# Substitutions in a helical minibinder against AmpD

The starting design is a 72-residue helical minibinder that lies against its target mainly through its second helix. The target is the betaproteobacterial 1,6-anhydro-N-acetylmuramyl-L-alanine amidase AmpD. All structures here are computed, and every effect on binding is judged from those models rather than measured.

Target sequence: MKQEERFYCSAQHLQALDDAGWLGSALWRPSPNHDARPDGCIPDLVVIHHISLPPGEFQKRASTQHIIDFFQNTLDISAHPYFAEIGGQKVSSHFLISRQGQVFQFVSTKQRAWHAGVSEFLGRERCNDFSIGIEMEGDGDSSFEEIQYQQLSILIQNIQKEFPKLQFAGHSDIAPQRKMDPGKFFDWTKLQKTTLIPEKNFPFGLDSR

Starting binder sequence: MESIAEQLYRQRLALAQELAALRAAGIIGPEADARSERRYYRYQRIFRLQRENGVTEEDLRLEEERLELVLR

Co-folded model of the target and the binder:
Amino acid sequence: MKQEERFYCSAQHLQALDDAGWLGSALWRPSPNHDARPDGCIPDLVVIHHISLPPGEFQKRASTQHIIDFFQNTLDISAHPYFAEIGGQKVSSHFLISRQGQVFQFVSTKQRAWHAGVSEFLGRERCNDFSIGIEMEGDGDSSFEEIQYQQLSILIQNIQKEFPKLQFAGHSDIAPQRKMDPGKFFDWTKLQKTTLIPEKNFPFGLDSR
Amino acid sequence: MESIAEQLYRQRLALAQELAALRAAGIIGPEADARSERRYYRYQRIFRLQRENGVTEEDLRLEEERLELVLR
């Protein structure tokens, strides 16, 4: 009988980011899809996304693994008809929170992940330069799981210890008309209440959108 | 009247043809990204309808073969 998942959950401890920008409590899956942030750029924005691969499939472990493979450039494009459409894309986020509440990290928080695309945050363009991308596994047509919000809250508090001036937005807030994630089922109020981050740090508000 | 498998195949085919046309035209930038986003959610809806109606990928392959015979 394997005990690793039970042992990991029962022994879980909140940890600060290490000196290289990696979270010790996360499952590390390094992505080649990263580069340097501009000199002196300290991240001060968290961008929330959602993702499911194939689109709308998020209840199986295989679905989570497809996302991991996508961000690592190892997605088997023959495994599903949709994957041929995306197989050449070079994208990543810093973190993924699965439906089961597993937290994966793909890119150091000190490095630039490729998640935002053409974007603007309150007059600042190129949001990849100064942001941390967090993917919530889901489809935008249904609620995210309670365990996902619990893990997101913990993750954000760990990130704040290193980067205390964070503001928060959805991908659709920084790329309006182009992107729709995390969508109307992402509960911004729950996030704010569980982290106790001031409302002023959510410049697009707490209403569903 | 078309079966649900035929209807879903035609929707899948339309998406594939749209992508091929966009690639052939060299359309890039924010407009291409917005179209890709909308295609993602159209695929999501089709895959959901396939699951709800028991329409497999094999069923769609058979529809493709049937259509090719009709269009010969």

On the binder's second helix, Tyr40, Tyr43 and Phe47 pack against target Pro55 and Tyr82, and Tyr41 meets target His50 and Met180. Binder Gln44 reaches the loops carrying target Gly56, Asp139 and Asp141. Binder Glu37, Arg39 and Arg51 form salt bridges with target Lys179, Glu85 and Glu57, respectively. From the first helix, Leu19 and Arg23 also touch target Glu85. Each round alters the parent, meaning the best design so far, and substitutions always refer to the binder.

Round 1. Tyr43Phe and Gln44His together give a variant predicted to bind more weakly, and the parent stays. Phe43 still packs on target Tyr82 and Glu85, but loses the hydrogen bond to Glu85 and the contact with Pro55. His44 hydrogen-bonds to target Asp139, while the glutamine's bonds to Gly56 and Asp141 disappear. The pairing leaves each substitution's share unresolved.

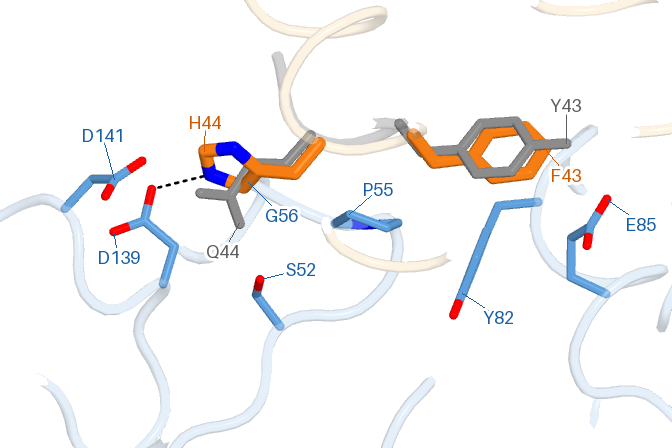
Tyr43Phe and Gln44His near target Pro55, Tyr82, Glu85, Asp139 and Asp141, with old side chains in gray, new ones in orange and target residues in blue. Each close-up shows one of several predicted models, with close polar atoms joined by dashes; the text follows the consensus of the predictions, so the two can differ.

Round 2. With Tyr43Lys, the design is predicted to bind far more weakly, and the substitution is dropped. The model finds no reliable placement for the binder. Lysine could in principle pair with target Glu85, but a flexible, charged chain is probably a poor replacement for a ring lying against target Pro55 and Tyr82.

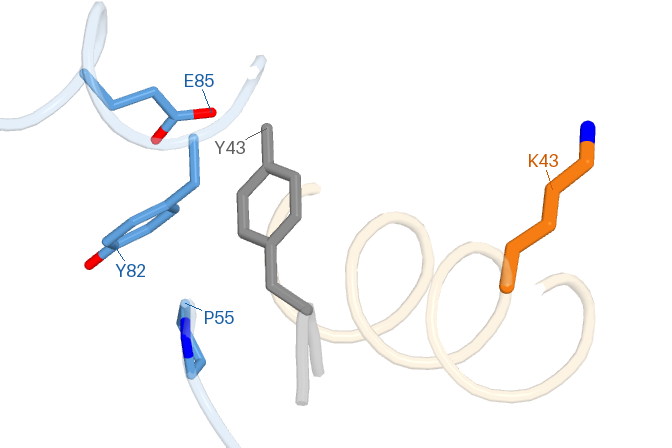
Tyr43Lys laid onto the parent's pose, beside target Pro55, Tyr82 and Glu85.

Round 3. Ala34Pro is also predicted to bind far more weakly and is discarded. Ala34 packs against target Arg178 from within the second helix, whereas the variant has no dependable docked position. Proline lacks a backbone amide hydrogen and may distort the helix that carries most of the interface.

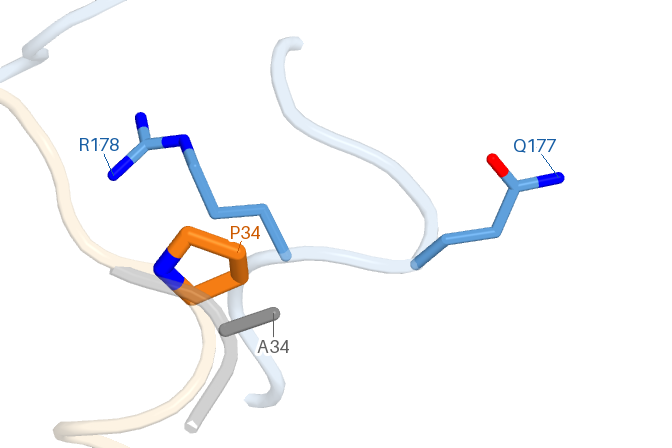
Ala34Pro laid onto the parent's pose, near target Gln177 and Arg178.

Round 4. The Phe47Tyr variant is predicted to bind more weakly, so the parent stands. Phe47 packs on target Pro55, His80 and Tyr82. Tyrosine instead hydrogen-bonds to His80 and lies against target Pro54, Gly56 and Glu57. The binder shifts, gaining contacts with target Pro81 and Glu85, while its Glu37 loses packing on target Lys179 and a hydrogen bond to the Met180 backbone. Accommodating the hydroxyl seems to cost contacts farther along the helix.

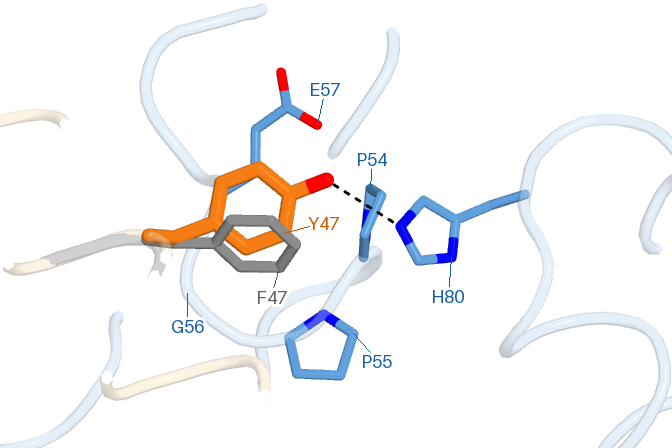
Phe47Tyr near target Pro54, Pro55, Gly56, Glu57 and His80, with the old binder laid onto the new pose.

Round 5. Combining Leu19Phe with Phe47Leu yields a design predicted to bind far more weakly, and neither is kept. No convincing complex emerges. The larger residue at 19 may crowd target Glu85, or leucine may fit poorly where Phe47 met target Pro55, His80 and Tyr82; this round cannot distinguish the two.

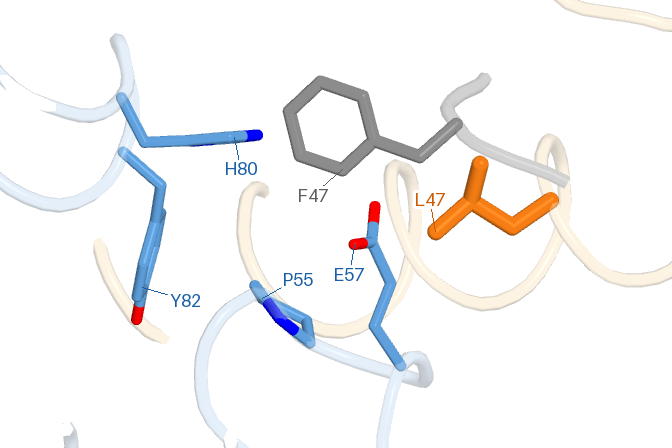
Phe47Leu beside target Pro55, Glu57, His80 and Tyr82.

Round 6. Gln44Ala is predicted to bind more tightly and becomes the parent. Alanine keeps the packing on target Pro55 but gives up the hydrogen bonds to target Gly56, Asp139 and Asp141. Binder Arg12 now packs on target His80 and Pro81 and hydrogen-bonds to His80. Meanwhile, binder Tyr43 loses its bond to target Glu85, and Phe47 leaves target Pro55 and His80. A small, helix-favoring residue may let the binder settle in a way that outweighs the lost bonds.

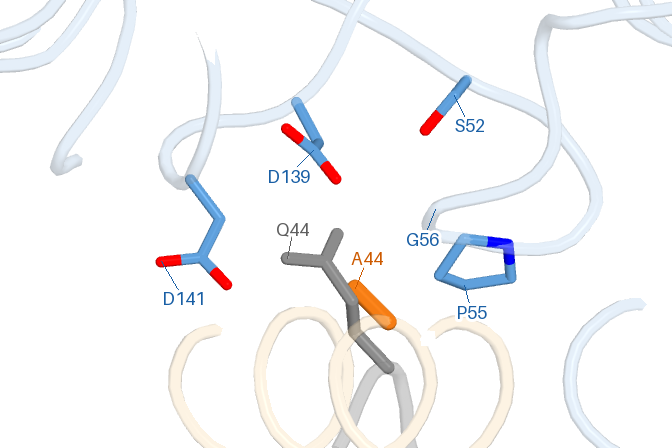
Gln44Ala beside target Ser52, Pro55, Gly56, Asp139 and Asp141.

Round 7. Tyr41Glu leaves the design predicted to bind far more weakly and is not retained. The tyrosine hydrogen-bonds to target His50 and packs on both His50 and Met180, whereas glutamate only grazes Met180. A negative charge is probably unwelcome beside this methionine and the nearby target Asp181.

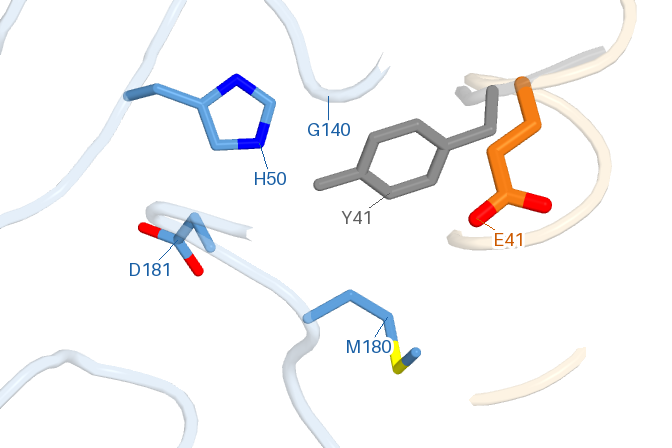
Tyr41Glu near target His50, Gly140, Met180 and Asp181.

Round 8. For Arg48Asn, predicted binding is about the same, and the parent keeps its arginine. A salt bridge to target Asp141 gives way to marginal contact with target Gly56, Asp139 and Asp141. The bridge apparently contributes little, as is common for charge pairs that compete with water.

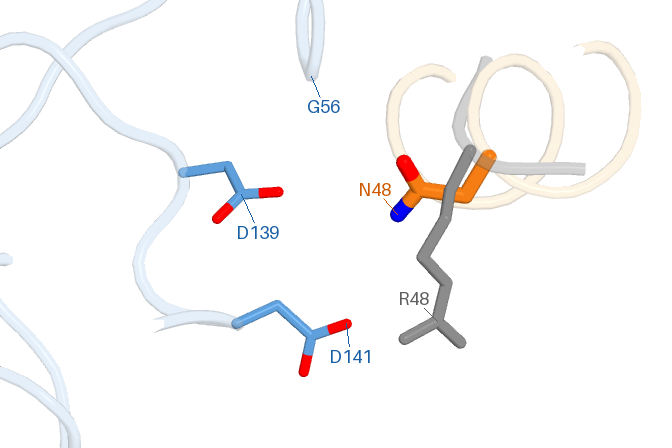
Arg48Asn near target Gly56, Asp139 and Asp141.

Round 9. A variant carrying Arg12Asp and Tyr41His is predicted to bind far more weakly and is set aside. Its position on the target is uncertain. Aspartate is much shorter than the arginine that reached target His80 and Pro81, and opposite in charge. Histidine offers a smaller, more polar ring to target His50 and Met180. Either change, or both, could be responsible.

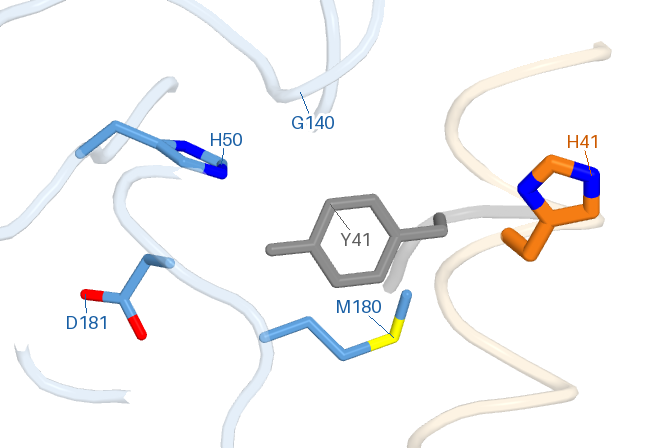
Tyr41His laid onto the parent's pose, near target His50, Gly140, Met180 and Asp181.

Round 10. Tyr43Phe, now on its own, is predicted to bind more weakly, and tyrosine stays. Both rings pack on target Pro55, His80, Pro81 and Tyr82, and the hydroxyl has no hydrogen bond to the target in this parent, so local contacts do not explain the result. The loss may be indirect: binder Arg12 lets go of target His80 and Pro81, although other first-helix residues gain contacts with target Pro81 and Ala84.

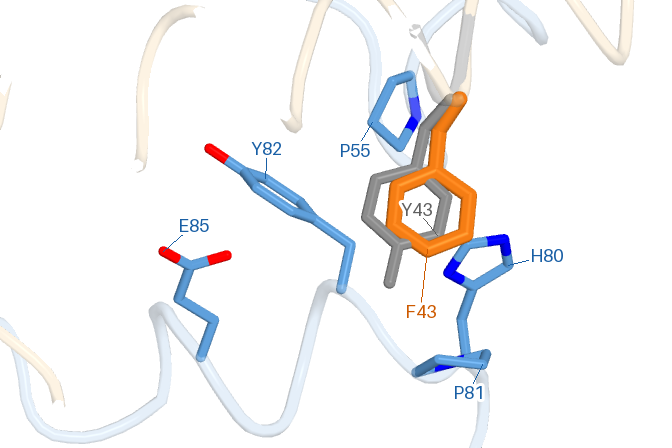
Tyr43Phe beside target Pro55, His80, Pro81, Tyr82 and Glu85.

Round 11. After Glu37Tyr, the design is predicted to bind far more weakly, and the parent is unchanged. The variant cannot be docked with confidence. Glu37 forms a salt bridge with target Lys179 and a hydrogen bond to the Met180 backbone, packing on both residues. A bulky, neutral ring cannot reproduce this arrangement, which appears valuable despite the like charge of target Asp181 nearby.

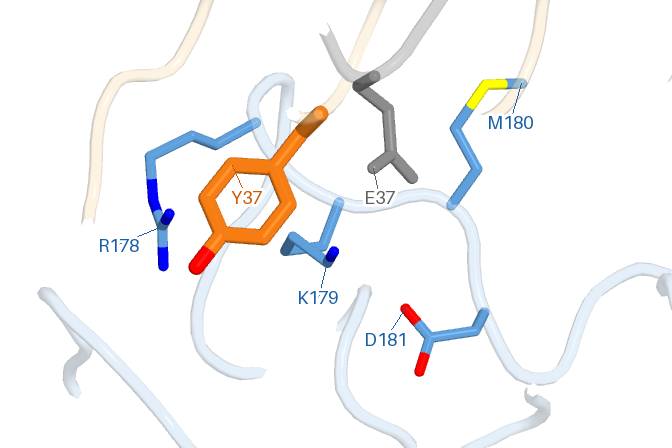
Glu37Tyr near target Arg178, Lys179, Met180 and Asp181.

Round 12. Leu22Val with Phe47Ser is predicted to bind more tightly, and both pass into the new parent. Neither leucine nor valine at 22 has a lasting contact with the target. Phe47, which by now rests on target Gly56 and Glu57, gives way to a serine that packs on Gly56 and hydrogen-bonds to the Pro55 backbone. Binder Arg51 gains a bond to the target Gly56 backbone and packs on Gln59. A small polar residue plausibly suits this loop's exposed backbone, though an effect of Val22 on the fold cannot be excluded.

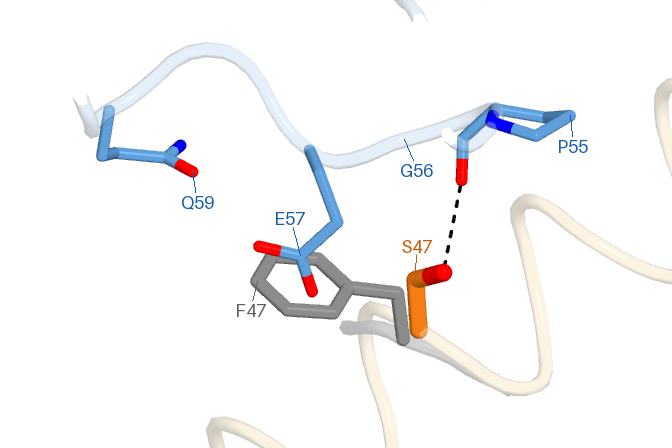
Phe47Ser beside target Pro55, Gly56, Glu57 and Gln59.

Round 13. Pro30Ile makes little difference to predicted binding and is not carried forward. Proline has no regular target contact, and isoleucine merely brushes target Gln177 and Arg178. Binder Ala34 and Glu37 gain packing on Arg178, and Ser47 gains a hydrogen bond to target Glu57, without evident benefit. Position 30 seems peripheral.

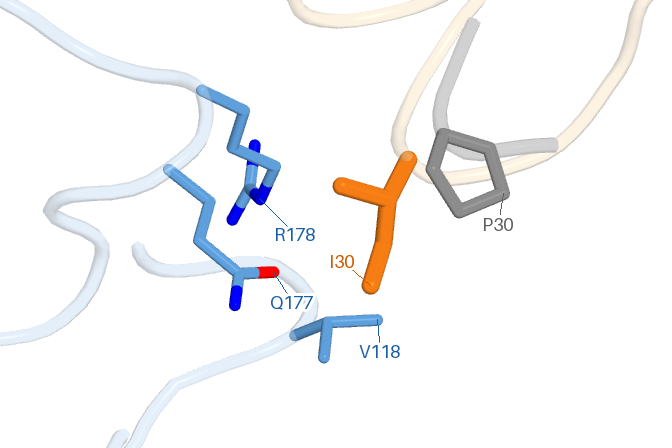
Pro30Ile near target Val118, Gln177 and Arg178.

Round 14. With Tyr41Val, the design is predicted to bind about as tightly as the parent, which is retained. Valine loses all contact with target His50 but still packs on Met180, and binder Arg51 gains a salt bridge with target Glu57. Set beside the glutamate result, this suggests that nonpolar contact with Met180 matters more than the hydrogen bond to His50.

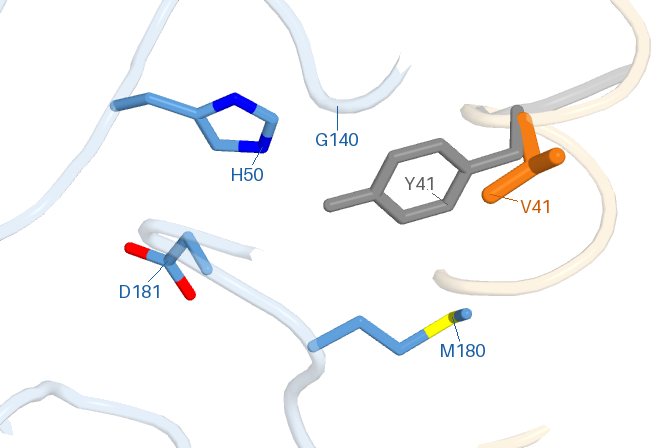
Tyr41Val near target His50, Gly140, Met180 and Asp181.

Round 15. Tyr43Phe paired with Ala44Leu is predicted to bind more weakly, and both are dropped. Phe43 keeps the tyrosine's packing partners, and Leu44 extends beyond target Pro55 to Gly56 and Asp139. Binder Arg23 gains a bond to the target Ala84 backbone, while Arg51 leaves target Gln59. Tyr43Phe alone was unfavorable in an earlier parent, so leucine may not be the cause, but its added packing does not make up the loss.

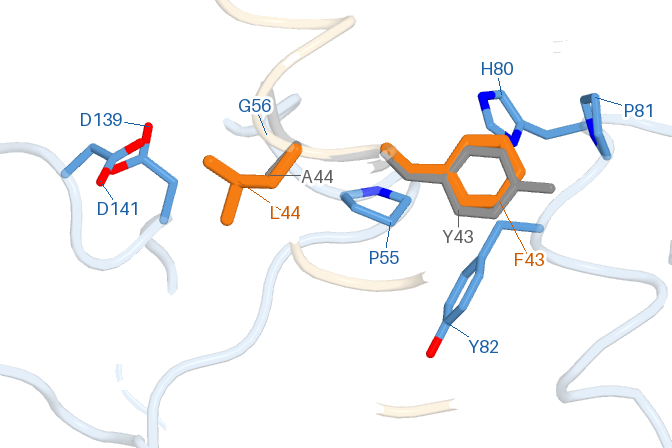
Tyr43Phe and Ala44Leu near target Pro55, Gly56, His80, Pro81, Tyr82, Asp139 and Asp141.

Round 16. The pair Arg12Met and Ala44Met produces a design predicted to bind far more weakly, leaving the parent in place. Met12 preserves the packing on target His80 and Pro81 but not the hydrogen bond to His80. Met44 spreads across target His50, Pro55, Gly56 and Asp139, and binder Arg51 trades its contact with target Gln59 for a salt bridge with Asp139. The missing bond, crowding at 44, or both may account for the decline.

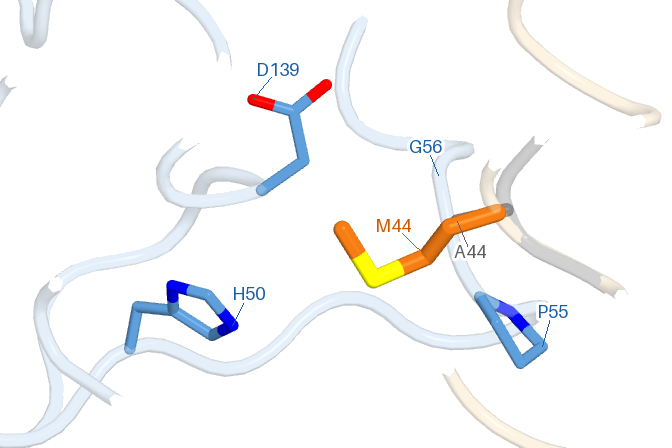
Ala44Met beside target His50, Pro55, Gly56 and Asp139.

Round 17. Leu19Ala is predicted to bind more tightly and is adopted. Alanine packs on target Glu85 just as leucine does, so the contacts offer no clear explanation. Less nonpolar bulk beside a charged residue, or alanine's preference for helices, may help.

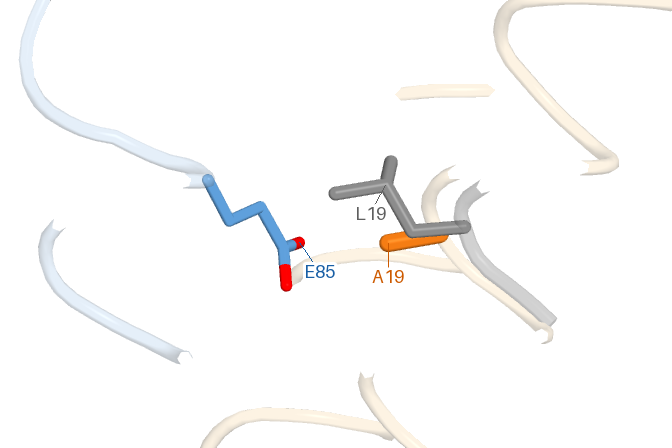
Leu19Ala beside target Glu85.

The best design overall carries Leu19Ala, Leu22Val, Gln44Ala and Phe47Ser. It is predicted to bind far more tightly than the starting design, and its interface is modelled with confidence.

Final binder sequence: MESIAEQLYRQRLALAQEAAAVRAAGIIGPEADARSERRYYRYARISRLQRENGVTEEDLRLEEERLELVLR

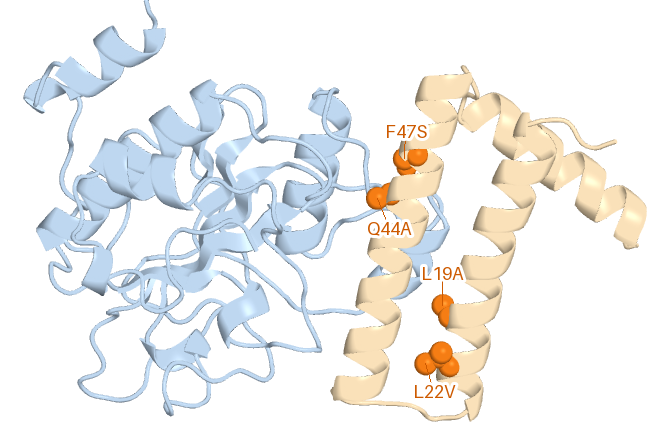
The whole final complex, with the target in pale blue, the binder in pale orange and side chains that differ from the start as orange spheres.

For this target, the predictions favor an unbroken second helix with tyrosine at 43, covering target Pro55, His80, Pro81 and Tyr82, and glutamate at 37, engaging target Lys179 and the Met180 backbone. Position 41 appears to need nonpolar surface against target Met180, which either tyrosine or valine supplies. Binder Tyr40 packs on target His50, Pro55 and Tyr82 and hydrogen-bonds to Ser52, while binder Asp33 and Arg39 pair with target Arg178 and Glu85; these three positions were never varied. Arginine at 12, against target His80 and Pro81, looks worth keeping, although it was only replaced alongside other changes.

Around this core, the models prefer small side chains: alanine at 44 against target Pro55, alanine at 19 against target Glu85, and probably serine at 47 against the target Pro55 backbone. Positions 30 and 48 tolerate the replacements tried. The predictions argue against proline at 34, tyrosine at 37 or 47, glutamate at 41, and lysine or phenylalanine at 43. Bulky residues at 19 and 44 are also suspect, though the replacements tried there came in pairs with other substitutions.